The target, a phosphotransferase from Acetobacteraceae, has the sequence: MLDRAGILSLIPHGGASCLLDRVEAWSPGMVRCTTLAHLDPGNVLRRAGRLGTICGVEMGLQAAALHGAMCGGKAPSRPGYLASLRAVQFATGRLDDPGHGMLTVTAILEHGDERALAYGFDVQSATGASLVSGRAIVVLQAGS

The starting design, a 75-residue minibinder, has the sequence: RKIIRANFTKEEHKVHASFVDLIQEEFIKKNNEGEVDFIPVLEKLIKKWKGKIKDKQLEKVIIRLLYIFLNEEEN

Computed backbone of the complex, before any changes:
Amino acid sequence: MLDRAGILSLIPHGGASCLLDRVEAWSPGMVRCTTLAHLDPGNVLRRAGRLGTICGVEMGLQAAALHGAMCGGKAPSRPGYLASLRAVQFATGRLDDPGHGMLTVTAILEHGDERALAYGFDVQSATGASLVSGRAIVVLQAGS
Amino acid sequence: RKIIRANFTKEEHKVHASFVDLIQEEFIKKNNEGEVDFIPVLEKLIKKWKGKIKDKQLEKVIIRLLYIFLNEEEN
Repeated sequence: MLDRAGILSLIPHGGASCLLDRVEAWSPGMVRCTTLAHLDPGNVLRRAGRLGTICGVEMGLQAAALHGAMCGGKAPSRPGYLASLRAVQFATGRLDDPGHGMLTVTAILEHGDERALAYGFDVQSATGASLVSGRAIVVLQAGS
Repeated sequence: RKIIRANFTKEEHKVHASFVDLIQEEFIKKNNEGEVDFIPVLEKLIKKWKGKIKDKQLEKVIIRLLYIFLNEEEN
């Protein structure tokens, strides 16, 4: 289990750009995080007092990056970068609804091949309802 | 591990927020069809921020937003 300080040490999103509060579980195939960042008035992605559902996509991307950093010794050691998003769905009109409660952000590694990986991500409300989901396609670099 | 997690400056946080906004714009243009390619997003980000911050700062943010596996010892 990692707290926010541990997460900040592993992903490139420094300081206020980090949207994950805690790692609740992880394995070679997945990571599950929790966050209240959608309710933080100081969230850097807040616009005009609202937090749009695109922030949930960013949460998912950060969870995928975190999983990659946590599993570096067991996954390919080559750098990976985000190439695209696929199958993104929004099931809510806004992310900053207190009724969502604490969010659970899950990233699941869907191994493709030696050149590309996919992470399925899901942001769920406290009741387990999926609010934002999608797939991030990561291209692996050849040792540079 | 050799890569130190960089602190973003206030300006670099604004670039990060712009990146996320531009992703949303791509979704709106495609009527929320659920697909985004990041190259067009990055081209728009560069156009928006070139000349407004140092090129080195913009490059730093772009690299760090794209790279998921930062623990590569050879880099």

The site includes a target strand, Gly80 to Arg86, whose backbone is available for hydrogen bonding, and a largely nonpolar surface involving Ile54, Ala65, Leu82, Leu85 and Val138. The target also presents a loop around Pro12 and the charged side chains of Arg47 and Glu58. All structures and outcomes here are computed rather than measured, with each mutation judged by how a structure prediction rates the interface.

The first design places phenylalanine in place of Asp37 and tyrosine in place of Asn71, for a predicted gain. In the binder's strand, Asp37 forms a salt bridge with target Arg86, whereas Phe37 rests against target Ser84. Tyr71, in the binder's tail, only grazes target Ser77 and Arg78. The salt bridge thus appears dispensable, although neither mutation can be credited alone. Both are carried forward.

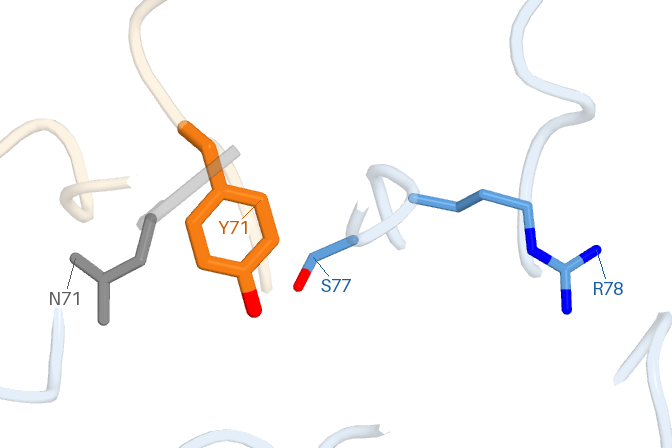
Tyrosine in place of Asn71 near target Ser77 and Arg78, with the old binder laid onto the new pose (old side chain gray, new orange, target residues blue). Dashes in these pictures mark polar contacts in a single prediction; the text goes by what most predictions agree on, which may be fewer bonds.

With leucine in place of Ile3 and serine in place of Tyr67, predicted affinity falls. Binder residue 3 still meets target Leu10 and Ile11 but loses Pro12. The small serine retains target Tyr81 while giving up the tyrosine's contact with Pro79 and hydrogen bond to Gln141. Either loss of surface could be responsible, and neither mutation is kept.

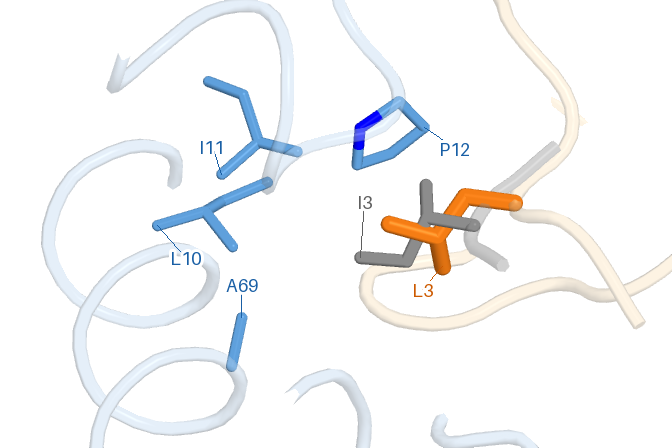
Leucine in place of Ile3, with target Leu10, Ile11, Pro12 and Ala69.

Tyrosine in place of Glu35, together with glycine in place of Leu66, is strongly disfavored by the calculation. In the best design so far, Glu35 hydrogen-bonds to target Ser84, while Leu66 lies against target Tyr81 and pairs with the backbone of Leu82. The variant cannot be placed reliably, so its contacts are unknown. Glycine may loosen a segment needed for backbone pairing, but the tyrosine could also contribute.

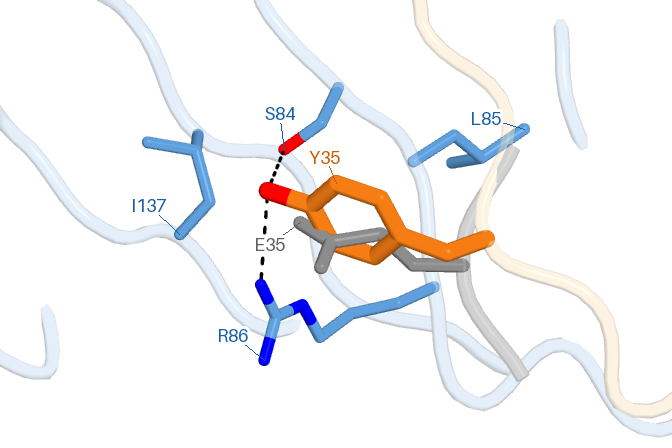
Tyrosine in place of Glu35, with target Ser84, Leu85, Arg86 and Ile137.

Aspartate in place of Phe38, made alone, brings a large predicted loss. Phe38, in the binder's second helix, covers the target strand from Leu82 to Leu85 and forms a backbone hydrogen bond with Ala83. No dependable binding geometry emerges for the variant, plausibly because burying a carboxylate beside these leucines strips it of water without supplying a countercharge.

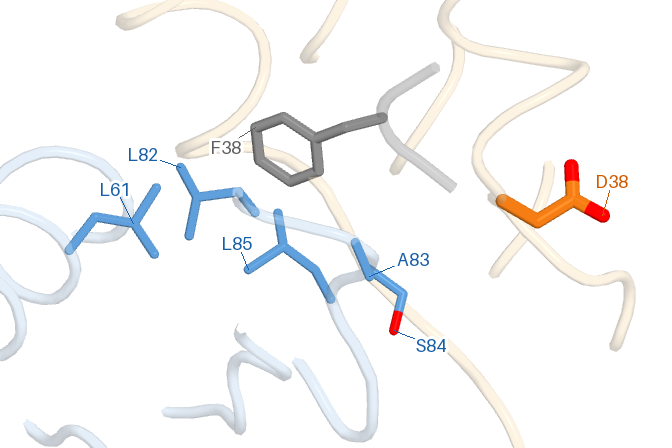
Aspartate in place of Phe38, laid onto the earlier pose, with target Leu61 and Leu82 to Leu85.

A design with isoleucine in place of Phe38 and valine in place of Ile68 is a better predicted binder. Ile38 retains target Leu82, Ala83 and Leu85, suggesting that the position needs nonpolar character but no ring. Val68, in the loop after the binder's third helix, loses target Ala64 yet keeps Ala65, Leu82, Val138 and the backbone bond to Gly80. These contacts do not explain the gain. The pair is retained.

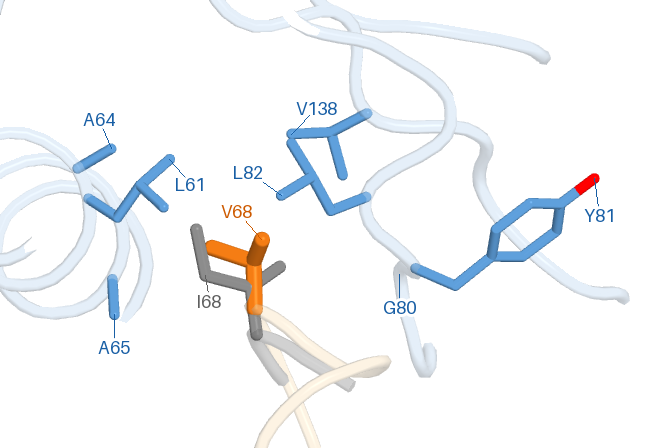
Valine in place of Ile68, with target residues including Ala64, Ala65, Leu82 and Val138.

Predicted affinity rises with phenylalanine in place of Ala6, in the binder's N-terminal loop. Alanine offers only a backbone hydrogen bond to target Pro12. Phenylalanine preserves it, lies against that proline and adds a backbone bond to target Gly14. Aromatic rings associate well with proline, which may settle the loop into a better position for pairing. This becomes the best design so far.

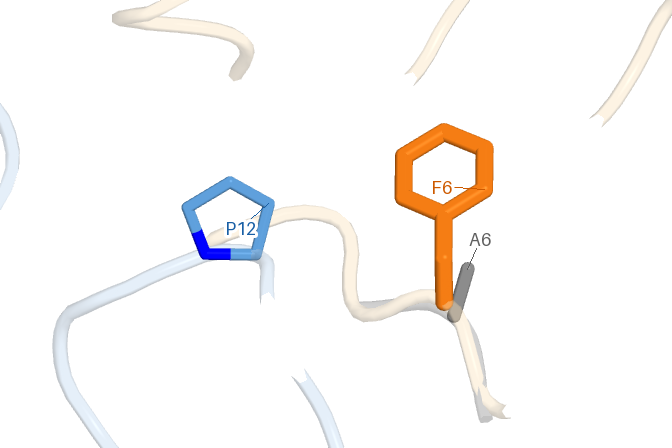
Phenylalanine in place of Ala6, beside target Pro12.

Lysine in place of Arg5 and phenylalanine in place of Arg64 produce a predicted loss. Lys5 keeps the arginine's hydrogen bond to the backbone of target Leu8 and adds bonds to target Ile11 and His13. In the binder's third helix, Phe64 stays against target His13 but cannot reproduce the hydrogen bond to Ser17. Binder Asn7 also leaves target Gly14 and Gly15. The losses seem to outweigh anything the lysine offers, and the pair is dropped.

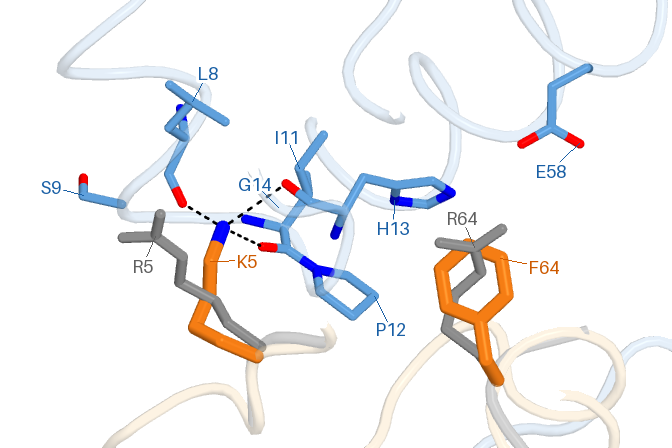
Lysine in place of Arg5 and phenylalanine in place of Arg64, with target residues including Leu8, Pro12, His13 and Glu58.

Arginine in place of Tyr67, with isoleucine in place of Leu70, makes a much poorer predicted binder. Tyr67 spans target Pro79, Gly80, Tyr81 and Gln141, whereas arginine engages only Tyr81, albeit with a hydrogen bond. Binder Ile3 and Phe6 also lose contacts. Because Leu70 scarcely reaches the target to begin with, removal of the tyrosine is the likelier cause.

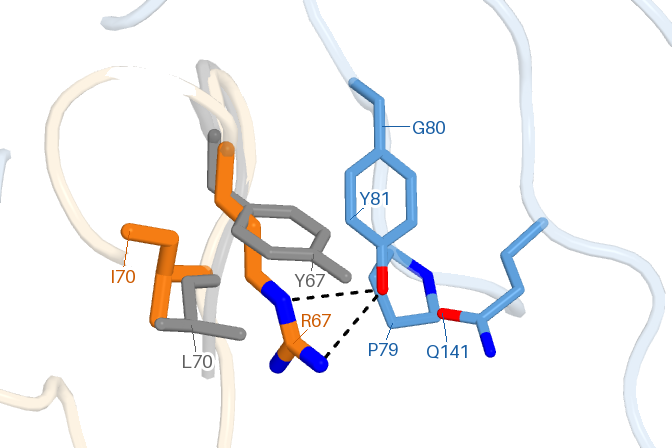
Arginine in place of Tyr67 and isoleucine in place of Leu70, with target Pro79, Gly80, Tyr81 and Gln141.

Methionine in place of Ile3 and threonine in place of Glu35 leave predicted affinity about the same. Met3 exchanges target Leu10 and Ile11 for Ala69 while keeping Pro12. Thr35 forfeits a hydrogen bond to target Ser84 and a salt bridge with Arg86, while binder His16 gains a bond to target Glu58. The changes may offset one another or simply matter little, and the best design so far stands.

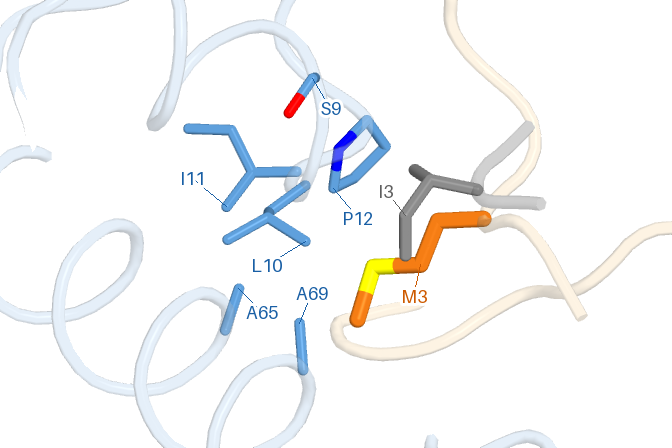
Methionine in place of Ile3, with target Ser9 to Pro12, Ala65 and Ala69.

Proline in place of Ile3, combined with lysine in place of Arg5, is favored by the calculation. Pro3 extends the isoleucine's footprint on target Leu10, Ile11 and Pro12 to Ser9, and may stiffen the binder's loop. Lys5 again bonds to the backbone of target Leu8, Ile11 and His13, as suits an ammonium group among carbonyl oxygens. Binder Asn7 loses the same contacts as in the earlier lysine design, which points to Phe64 as the probable liability there. Both mutations are carried forward.

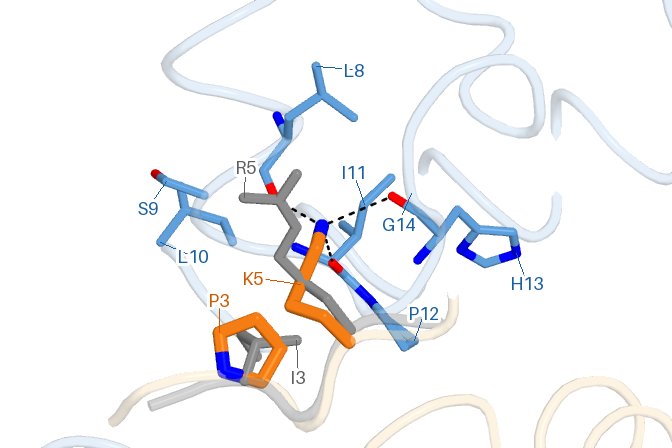
Proline in place of Ile3 and lysine in place of Arg5, with target Leu8 to Gly14.

With methionine in place of Arg1 and lysine in place of Phe69, predicted affinity falls sharply. Binder residue 1 is peripheral before and after, but Phe69 occupies a broad target patch that includes Ala65, Gly68, Leu117, Tyr119, Val138 and Leu140. Lysine keeps only target Leu140 and the backbone bond to Gly80. A flexible, charged chain is probably a poor substitute for a ring on so nonpolar a surface.

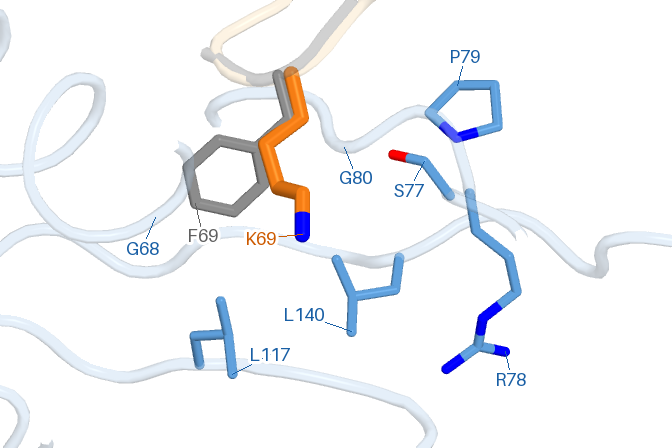
Lysine in place of Phe69, with target Gly68, Ser77 to Gly80, Leu117 and Leu140.

The next design carries histidine in place of Ile4 and leucine in place of Phe69, and is a poorer predicted binder. Either residue at position 4 merely brushes target Pro12. Leu69 retains target Ala65, Gly68 and Gly80 but falls short of Leu117, Tyr119, Val138 and Leu140, and binder Val68 loses contacts too. The milder loss than in the Lys69 design suggests that hydrophobicity helps here, but that the ring's reach also counts.

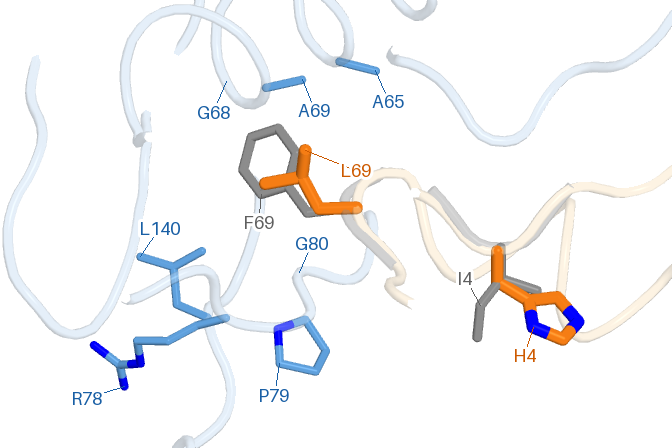
Leucine in place of Phe69 and histidine in place of Ile4, with target residues including Ala65, Gly68, Gly80 and Leu140.

Phenylalanine in place of Val36 and valine in place of Phe37 give a large predicted loss. In the best design so far, Val36 pairs with the backbone of target Leu85 and Phe37 leans on target Ser84. The swapped design has no trustworthy placement. Since neighboring side chains in a strand point in opposite directions, the exchange may move the ring to a face with too little room.

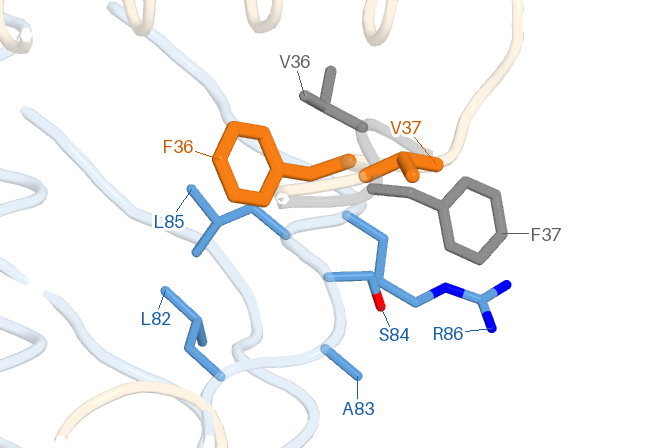
Phenylalanine in place of Val36 and valine in place of Phe37, laid onto the earlier pose, with target Leu82 to Arg86.

A design with lysine in place of Arg64 and isoleucine in place of Val68 is disfavored by the calculation. Lys64 trades the hydrogen bond to target Ser17 for one to target His13 and a salt bridge with Glu58. Ile68 adds target Leu61 to the valine's contacts. The added interactions give no obvious reason for a loss, although the Ser17 bond is again missing, as it is with Phe64.

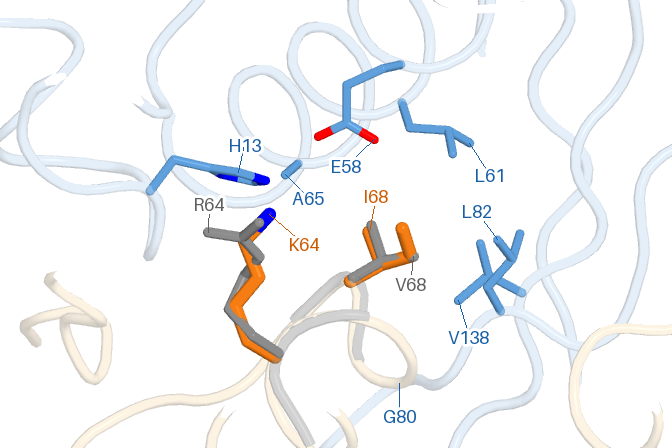
Isoleucine in place of Val68 and lysine in place of Arg64, with target residues including His13, Glu58, Leu61 and Leu82.

Leucine in place of Val68 makes no appreciable difference to predicted affinity. The side chain shifts from target Leu82 and Val138 toward Leu61 and Ala64, keeping Ala65 and the backbone bond to Gly80. This nonpolar region appears to accept more than one aliphatic shape. Valine stays.

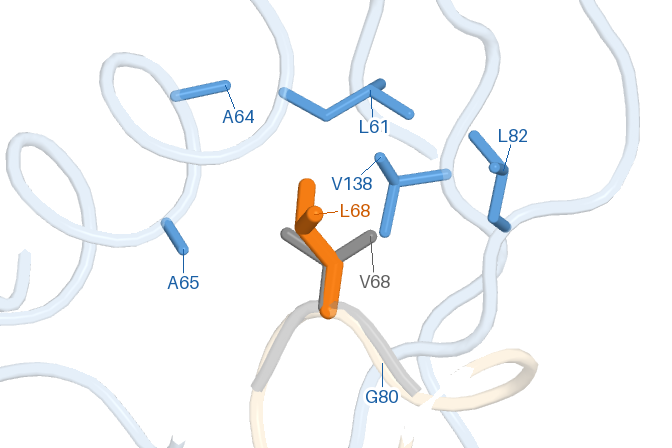
Leucine in place of Val68, with target Leu61, Ala64, Ala65, Gly80, Leu82 and Val138.

Threonine in place of Gly34 and proline in place of Tyr67 yield a far poorer predicted binder. Residue 34, just before the binder's strand, has little contact in either form. Pro67 keeps target Tyr81 but loses Pro79, Gly80 and Gln141, and may strain a stretch whose neighbors pair with the target backbone. The result echoes the other Tyr67 replacements, though the loop may also need glycine's flexibility.

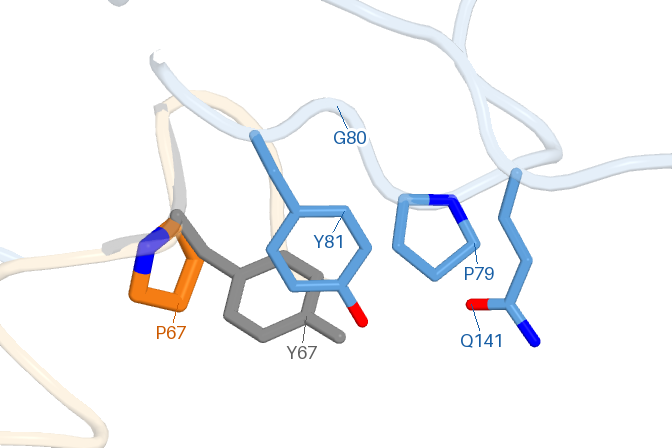
Proline in place of Tyr67, with target Pro79, Gly80, Tyr81 and Gln141.

Leucine in place of Val20, in the binder's first helix, brings a predicted gain. In the best design so far, valine reaches only target Ile54, whereas the longer leucine also meets Leu45 and Glu58. Along the same helix, binder His16 gains a hydrogen bond to target Glu58, and binder Ile23 and Gln24 add contacts. Fuller occupation of this patch seems to seat the helix better, and the mutation is kept.

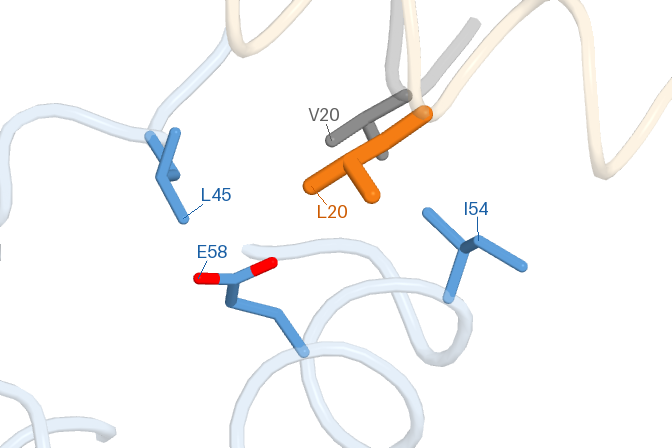
Leucine in place of Val20, with target Leu45, Ile54 and Glu58.

With aspartate in place of Gln24 and tyrosine in place of Arg64, predicted affinity falls. Asp24 remains against target Ile54, now setting a charge beside a nonpolar side chain, and binder Ile23 loses target Leu85. Tyr64 keeps target His13 but lacks the Ser17 hydrogen bond, like the other Arg64 replacements. Either mutation could account for the result.

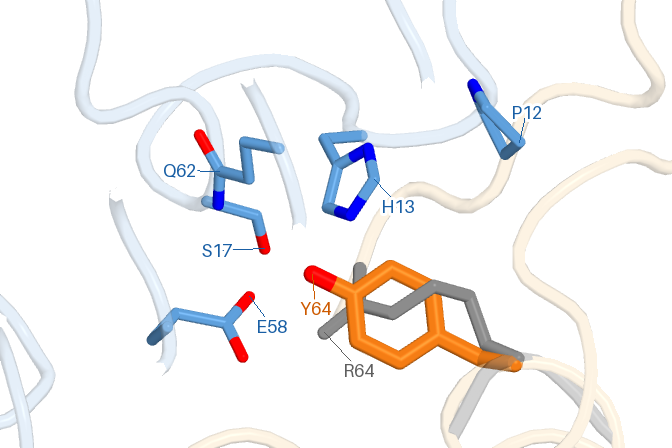
Tyrosine in place of Arg64, with target Pro12, His13, Ser17, Glu58 and Gln62.

Isoleucine in place of both Phe27 and Val36 is roughly neutral in the calculation. In the binder's first helix, Ile27 keeps target Val88 and exchanges Leu85 for Phe90. Ile36 preserves the backbone bond to target Leu85, and binder Asn32 gains hydrogen bonds to target Val88 and Gln89. These nonpolar substitutions appear tolerated but are not adopted.

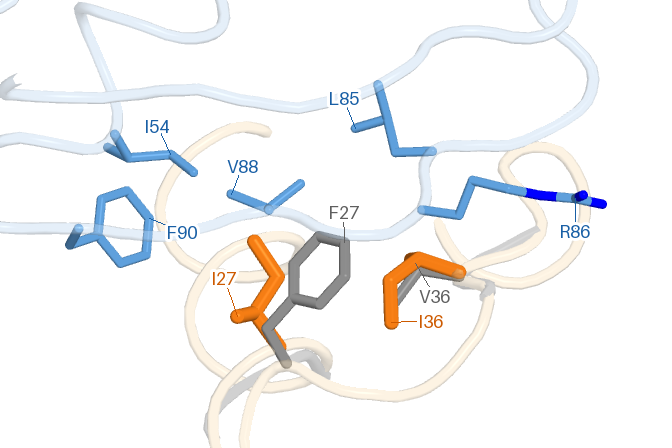
Isoleucine in place of Phe27 and Val36, with target Ile54, Leu85, Arg86, Val88 and Phe90.

The best design overall carries Pro3, Lys5, Phe6, Leu20, Phe37, Ile38, Val68 and Tyr71. It is a far better predicted binder than the start, with a confidently modelled interface.

Its sequence is: RKPIKFNFTKEEHKVHASFLDLIQEEFIKKNNEGEVFIIPVLEKLIKKWKGKIKDKQLEKVIIRLLYVFLYEEEN

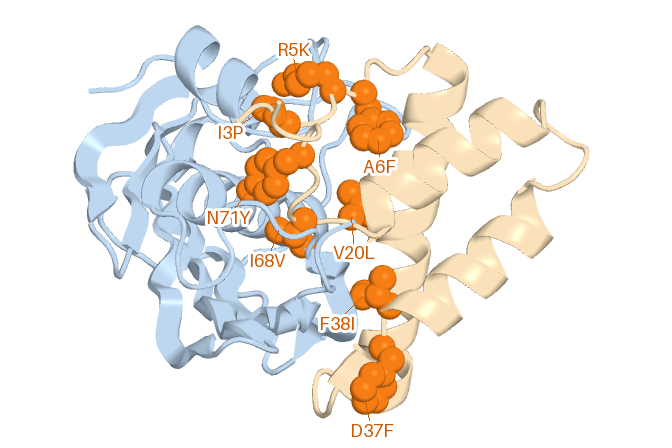
The final complex, with the target pale blue, the binder pale orange and side chains that differ from the start as orange spheres.

The predictions favor a binder that pairs with the backbone of the target's strand through positions 36, 38, 66, 68 and 69 and covers the adjoining surface with nonpolar side chains. On the binder, this means leucine at 20, isoleucine or phenylalanine at 38, valine or leucine at 68 and phenylalanine at 69. Around target Pro12, they favor binder Phe6 and the combination of Pro3 with Lys5. Binder Tyr67 and Arg64, hydrogen-bonded to target Gln141 and Ser17 respectively, seem worth preserving, although the evidence for them, as for Phe69, comes from paired mutations.

The clearest thing to avoid is a negative charge at binder position 38. The predictions also disfavor designs with lysine or leucine at 69, glycine at 66 alongside tyrosine at 35, or a ring moved from 37 to 36. By contrast, a salt bridge to target Arg86 appears optional, and extra contacts alone do not ensure a predicted gain.